# Refining a minibinder against a PadR-family regulator

The minibinder covered a surface of helices and an adjoining two-stranded hairpin on its target, a PadR N-terminal domain-containing transcription regulator from Actinomycetes. The helices offered a hydrophobic patch bordered by arginines, while the hairpin carried a proline in its loop and a lysine on one strand.

Target sequence: MRSSQLLKGVLDIAVMAALSRRELYGLELLERLRAEGLTPLGDPSVYGVLRRLEQDGLVTARLEPSASGPARKYYSITPKGRADLDAADAEWSRLARVVNRLLEMRNEREQR

Starting binder sequence: SEEEKVEEQIELNREVYEAVKAQLEAEGRDDPATERKLKILASIMRIMIKDGDGEEDLEDAIERIKEAAESPEEAEEIKELLDLYFEVLFR

The two are predicted to dock like this:
């Protein structure tokens, strides 16, 4: 199955943006993304993003033992991750302006 | 260290397996076939922790499920357990 680079890039930005505010554990992160209207493609997709971000040093994690079940994994954005998020934010803003302008031109009324 | 992080994830995987198993047992799903499917899934997740790169992890897991299952029906049942596995993992 093919996955688009755009979908991967959008989820990466969303995950890092959520983590830029504070440390979150997995369910808390998923709930945040859902509350903002970004429906994850599935829990494995978010897991894959987090693993990739950890491997790239953009996110770090720690385990907190639990007496009543599996340890809870907490994720934090790193300084490298913040720098990467800032660059992604700028690029996303630039891309959005281009696309919005083209869409506006599609719908523009002729003025005289 | 990197080795310590991997060992922590492997231990977490074992804890998730036990929690999912306990949940299924509470629902009356403690038959040998269900346990077999859950063990297959846990083994696949362990491989992904050690060898996965994140980029294709979901697709790799699904392919490994198809390879390990005895039938397409079993493969679908294991995929359903994958959703529960991640739900517990992320709690």
């Amino acid at each position: 199955m093919r996955s688009s680079q755009l979908l991967k890039g959008v989820l990466d930005i969303a995950v890092m943006a959520a983590l830029s505010r504070r440390e979150l554990y997995g369910l808390e992160l998923l709930e945040r993304l859902r509350a903002e209207g970004l429906t994850p493609l599935g829990d494995p997709s978010v897991y894959g993003v987090l693993r990739r971000l950890e491997q790239d040093g953009l996110v770090t994690a720690r385990l907190e033992p639990s007496a009543s079940g599996p340890a809870r994994k907490y994720y934090s954005i790193t300084p490298k991750g913040r720098a990467d998020l800032d660059a992604a934010d700028a690029e996303w803003s630039r891309l959005a302006r281009v696309v919005n302008r083209l869409l506006e031109m599609r719908n523009e009324r002729e003025q005289r | 260290s990197e080795e310590e992080k991997v060992e922590e994830q492997i231990e977490l995987n074992r804890e998730v397996y036990e929690a999912v198993k306990a949940q299924l047992e509470a629902e009356g799903r403690d038959d040998p076939a269900t346990e077999r499917k859950l063990k297959i899934l846990a083994s696949i997740m362990r491989i992904m922790i050690k060898d996965g790169d994140g980029e294709e992890d979901l697709e790799d897991a699904i392919e490994r499920i198809k390879e390990a299952a005895e039938s397409p029906e079993e493969a679908e049942e294991i995929k359903e357990l994958l959703d529960l596995y991640f739900e517990v993992l992320f709690r």

The binder's first helix lay along the hairpin, meeting target L63, P70, A71 and K73. Its fourth helix covered the patch around target Y47, and its middle section faced target R51 and R52. All structures and binding effects here were computed from a model's assessment of the interface, and none was measured. Each step modified the incumbent, the best design up to that point.

## Step 1: E8F

Binder E8, in helix 1, rested against target L63. With phenylalanine there, computed binding dropped sharply, and the starting design stayed. The variant could not be placed reliably on the target, so no contacts explained the loss.

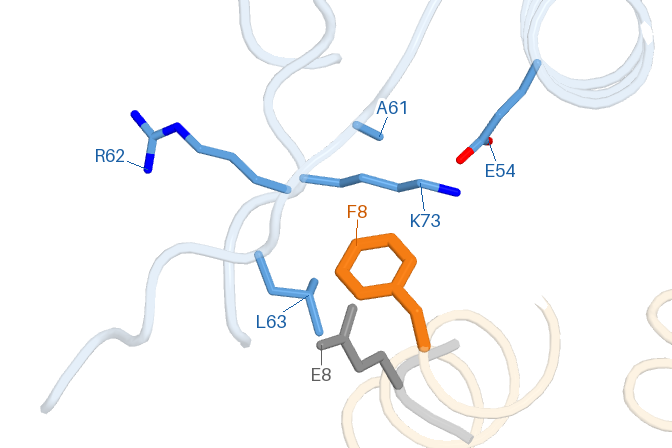
E8F near target E54, L63 and K73, with the old side chain gray, the new one orange and target residues blue. Throughout, dashed lines are the polar contacts of just the one model drawn; the discussion ignores those that don't recur across predictions.

## Step 2: E15Y

Binder E15, also in helix 1, touched target P70 and hydrogen-bonded to the backbone of target A71. Tyrosine was expected to reduce affinity greatly and was discarded. No dependable binding geometry emerged, perhaps because the ring was too bulky to preserve that hydrogen bond.

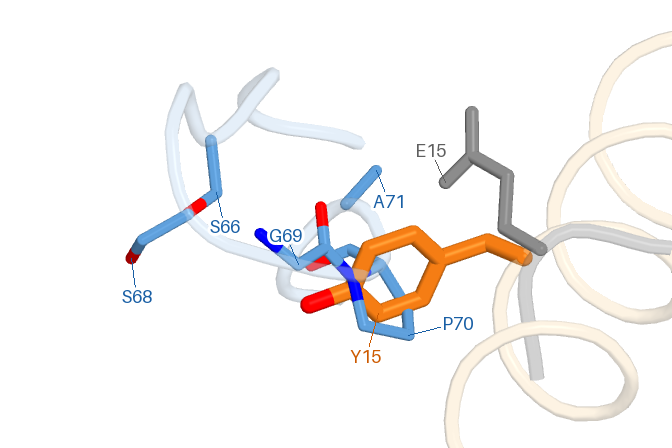
E15Y overlaid on the earlier design's pose, beside target G69, P70 and A71.

## Step 3: E15Q/M48L

Glutamine replaced the same glutamate, while leucine replaced M48 in helix 2, whose backbone hydrogen-bonded to target R51. Computed binding went up, making this the incumbent. Both new residues kept the old contacts, which left the gain unexplained and the credit unassigned.

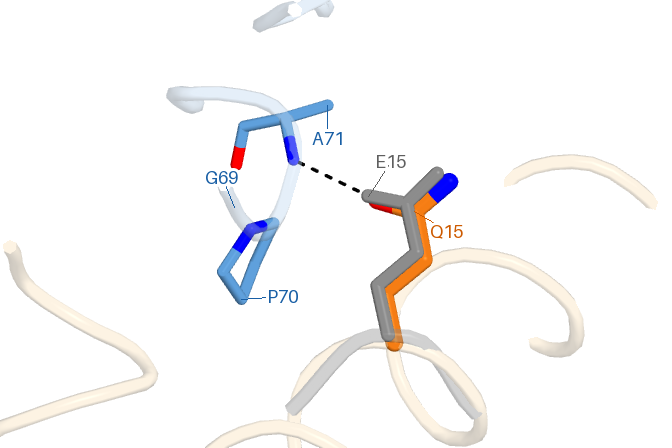
E15Q beside target G69, P70 and A71.

## Step 4: V20L/I62Y

Binder V20 in helix 1 had no lasting target contact, and I62 in helix 3 leaned on target P44. The pair was expected to enhance affinity and was carried forward. Neither new residue touched the target consistently, so the benefit may have come from packing within the binder.

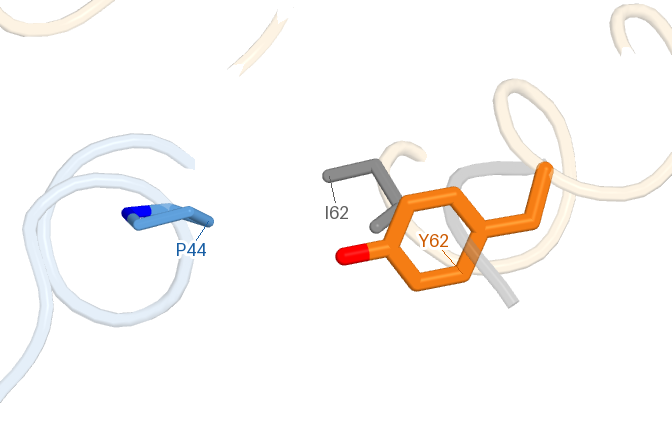
I62Y near target P44.

## Step 5: Q9D/L12S

In helix 1, Q9 hydrogen-bonded to target K73, and L12 lay against target A71 and K73. Computed binding fell steeply, and the incumbent held. The variant's placement was uncertain. Small, polar serine may have removed useful hydrophobic packing, though this step could not separate the substitutions.

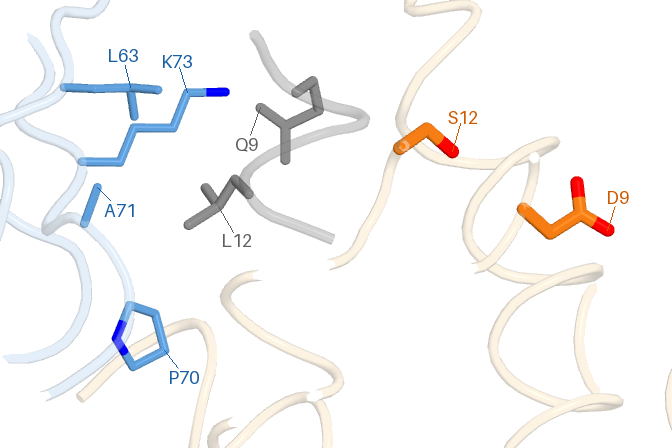
Q9D/L12S overlaid on the earlier design's pose, near target L63, P70, A71 and K73.

## Step 6: L48F/F90L

Binder L48 bonded through its backbone to target R51. F90, in helix 4, nestled among target G26, L30, D43, V46, Y47 and L50, with a backbone hydrogen bond to target L27. Computed binding went down, and the pair was dropped.

The backbone bonds survived, joined by one to target G26, but L90 no longer reached target L30, V46 or L50. Binder M45 lost its contact with target Y47, and salt bridges to target R51 and R52 disappeared. Leucine probably underfilled the pocket, although F48 may also have disturbed the interface.

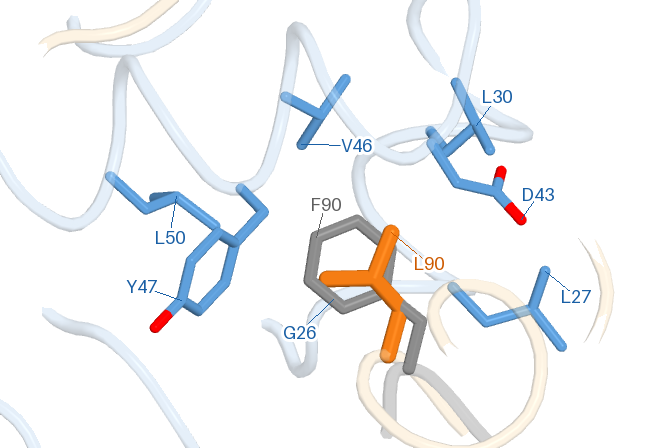
F90L among target G26, L27, L30, D43, V46, Y47 and L50.

## Step 7: A19L/E55R

Binder A19 in helix 1 touched target P70, and loop residue E55 formed a salt bridge with target R52. A large predicted loss of affinity ruled out the pair. L19 still met the proline, while R55 lay against target R52 and paired with target D56. Positive charge beside the target's arginines was a plausible cause, as was crowding by leucine.

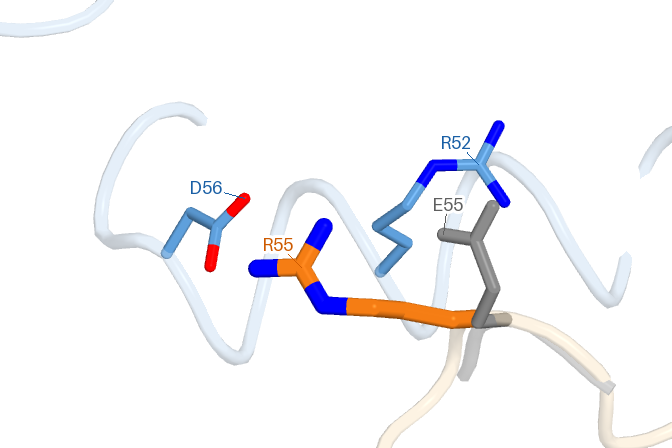
E55R near target R52 and D56.

## Step 8: L12M/G54H

Binder L12 contacted target A71 and K73, whereas loop residue G54 only grazed target G48, R51, R52 and Q55. Computed binding went far down, leaving the incumbent in place.

M12 met target P70 and A71, and H54 touched target R52 and hydrogen-bonded to target Q55. The bond from binder Q9 to target K73 vanished, along with binder E55's salt bridge. Either substitution might have shifted the binder's seating.

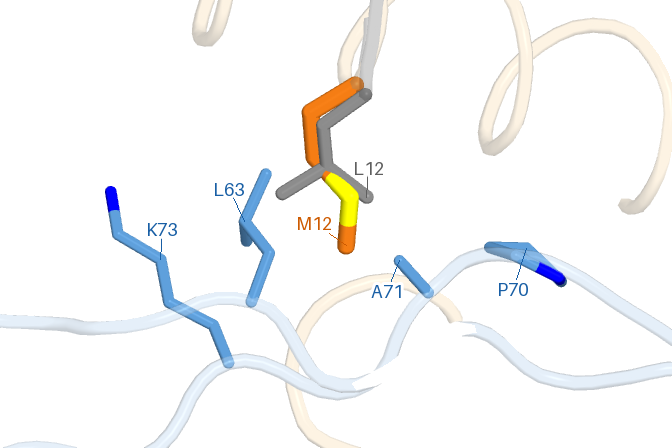
L12M near target L63, P70, A71 and K73.

## Step 9: V16M/F90E

Binder V16 in helix 1 sat against target P70, and F90 filled the pocket beside target Y47. These substitutions were expected to reduce affinity severely and were not kept. No trustworthy complex was predicted. Burying a charge in a largely nonpolar pocket was the likelier problem, but methionine could have contributed.

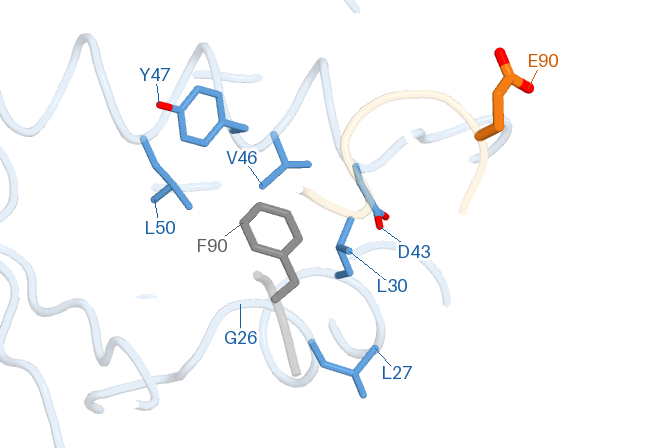
F90E overlaid on the earlier design's pose, among target L30, D43, V46, Y47 and L50.

## Step 10: Q15E/F86L

Binder Q15 engaged target P70 and A71, while F86 in helix 4 covered target D43, P44 and Y47. The incumbent stayed, as computed binding dropped substantially. Both replacements retained their partners. Elsewhere, binder L12 gained contact with target L63 and binder E55 lost its salt bridge, but neither change singled out a cause.

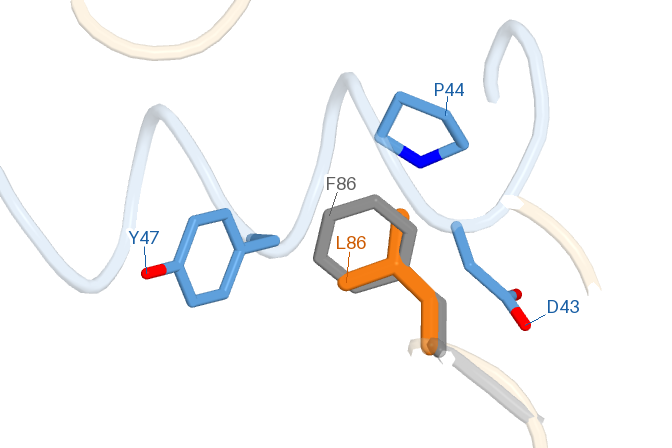
F86L against target D43, P44 and Y47.

## Step 11: K66E

Binder K66, in helix 3, made no persistent target contact. Reversing its charge left computed binding essentially unchanged, and lysine was retained. Glutamate also stayed clear of the target, which probably explained the indifference.

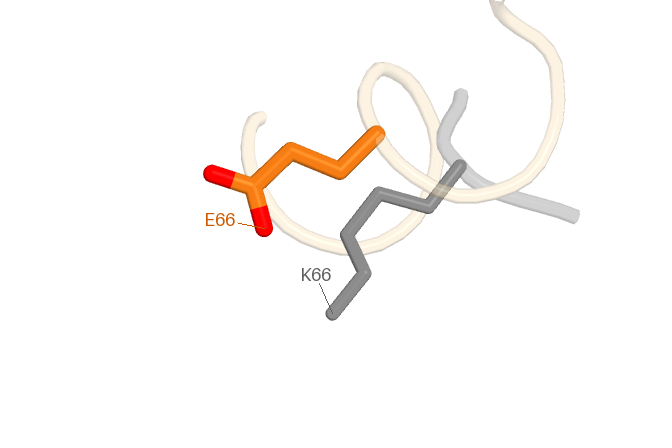
K66E, with no target residue close enough to draw.

## Step 12: Q15E

This reversion changed only binder Q15, which touched target P70 and bonded to the backbone of target A71. Computed binding went down sharply, so glutamine stayed.

Glutamate made the same contacts, suggesting that its charge was the liability, perhaps through the cost of shedding water against the loop. This substitution alone could account for the loss in step 10, and it pointed to E15Q as a source of the gain in step 3.

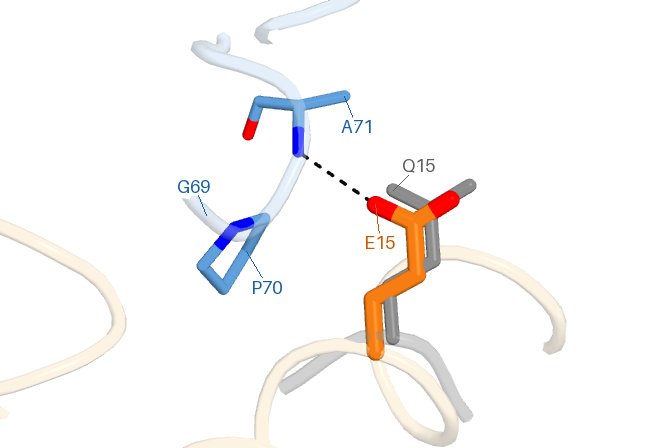
Q15E beside target G69, P70 and A71.

## Step 13: G54H/F86L

Binder G54 skimmed the target helix around R51, and F86 rested on target D43, P44 and Y47. Predicted affinity barely moved, and the pair was not adopted.

H54 hydrogen-bonded to target R51 and Q55, and L86 kept the old partners. These new bonds may have offset the loss of binder G52's bond to target Q55, binder E55's salt bridge and binder F90's contact with target L30. Tolerance of histidine here cast suspicion on L12M in step 8, without isolating it.

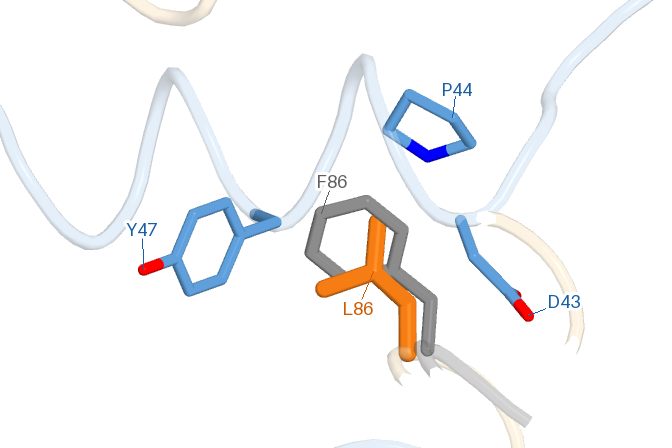
F86L beside target D43, P44 and Y47.

## Step 14: Q9D

Binder Q9, the hydrogen-bond partner of target K73, was now replaced alone. Aspartate was expected to enhance affinity and joined the incumbent. It formed a salt bridge with that lysine, apparently outweighing repulsion from nearby target E54. This made L12S the probable cause of the loss in step 5.

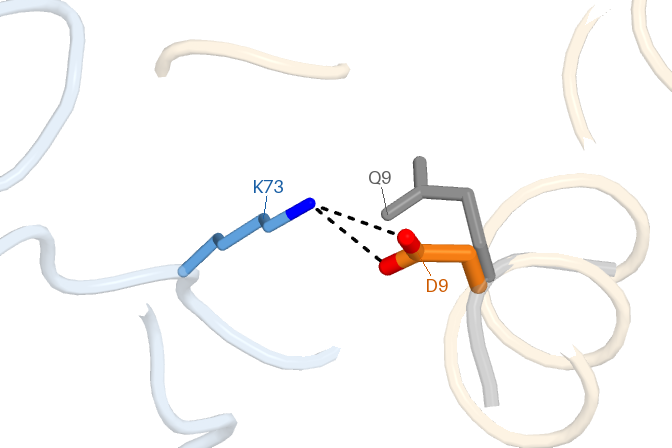
Q9D beside target K73.

## Step 15: E7A

Binder E7, in helix 1, had no regular partner on the target. Computed binding stayed about level with alanine, which was not kept. The new residue made no stable contact either, consistent with a position outside the interface.

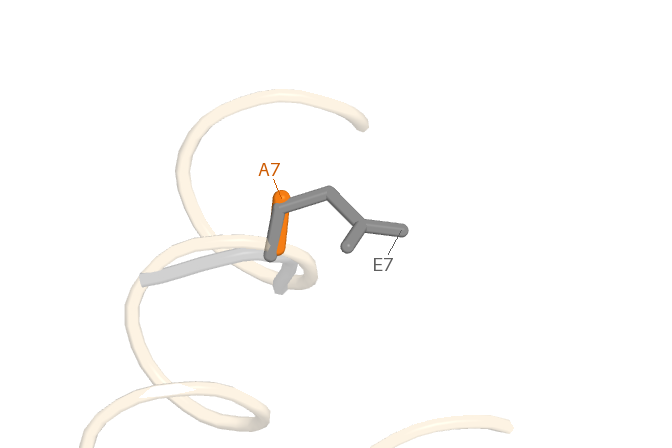
E7A, with no target residue near enough to show.

## Step 16: A19T/F90V

Binder A19 touched target P70, and F90 occupied the hydrophobic pocket. Computed binding declined, and the incumbent remained. T19 still met the proline, and binder V88 gained contact with it. V90 touched target G26, L27 and D43 and kept its backbone bond, but missed target L30, V46, Y47 and L50. An underfilled pocket again seemed likely, although threonine's share was unknown.

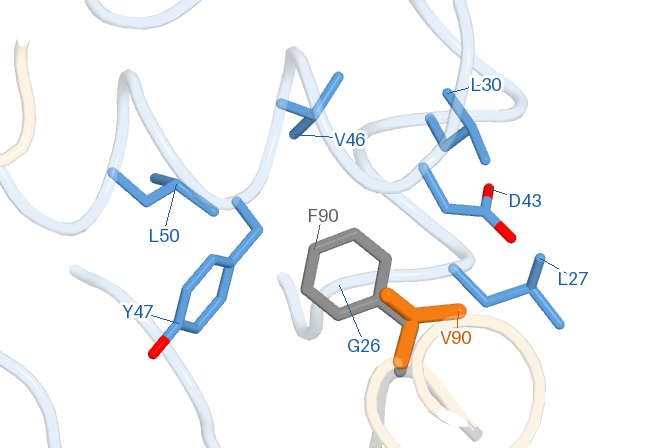
F90V with target G26, L27, L30, D43, V46, Y47 and L50.

## The final design

The best design came from step 14 and carried Q9D/E15Q/V20L/M48L/I62Y. Its computed binding was far above that of the start, and its interface was predicted with confidence.

Final binder sequence: SEEEKVEEDIELNRQVYEALKAQLEAEGRDDPATERKLKILASIMRILIKDGDGEEDLEDAYERIKEAAESPEEAEEIKELLDLYFEVLFR

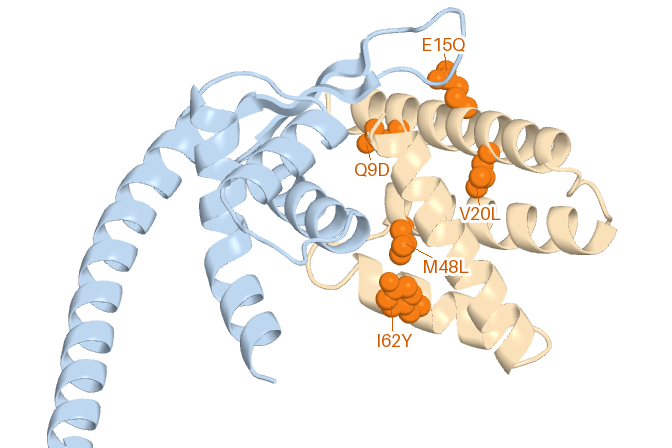
The final complex, with the target pale blue, the binder pale orange and side chains that differ from the start as orange spheres.

## What this target wants from a binder

Along the hairpin, the predictions favored aspartate at binder position 9 to pair with target K73, leucine at 12 for nonpolar packing, and neutral glutamine at 15 to bond with the backbone of target A71. Binder V16 and A19 supplied compact contacts with target P70.

On the helical patch, they favored a pocket-filling phenylalanine at binder position 90, although every replacement there came with a second substitution. Binder M45, L58, F86 and L89 provided hydrophobic cover around target P44 and Y47, while acidic E55 and D57 faced the target's arginines. Binder L20 and Y62 helped as a pair without steady target contact.

The predictions argued most directly against phenylalanine at binder position 8 and glutamate or tyrosine at 15. Paired substitutions also cautioned against serine or methionine at 12, arginine at 55, and smaller or charged side chains at 90.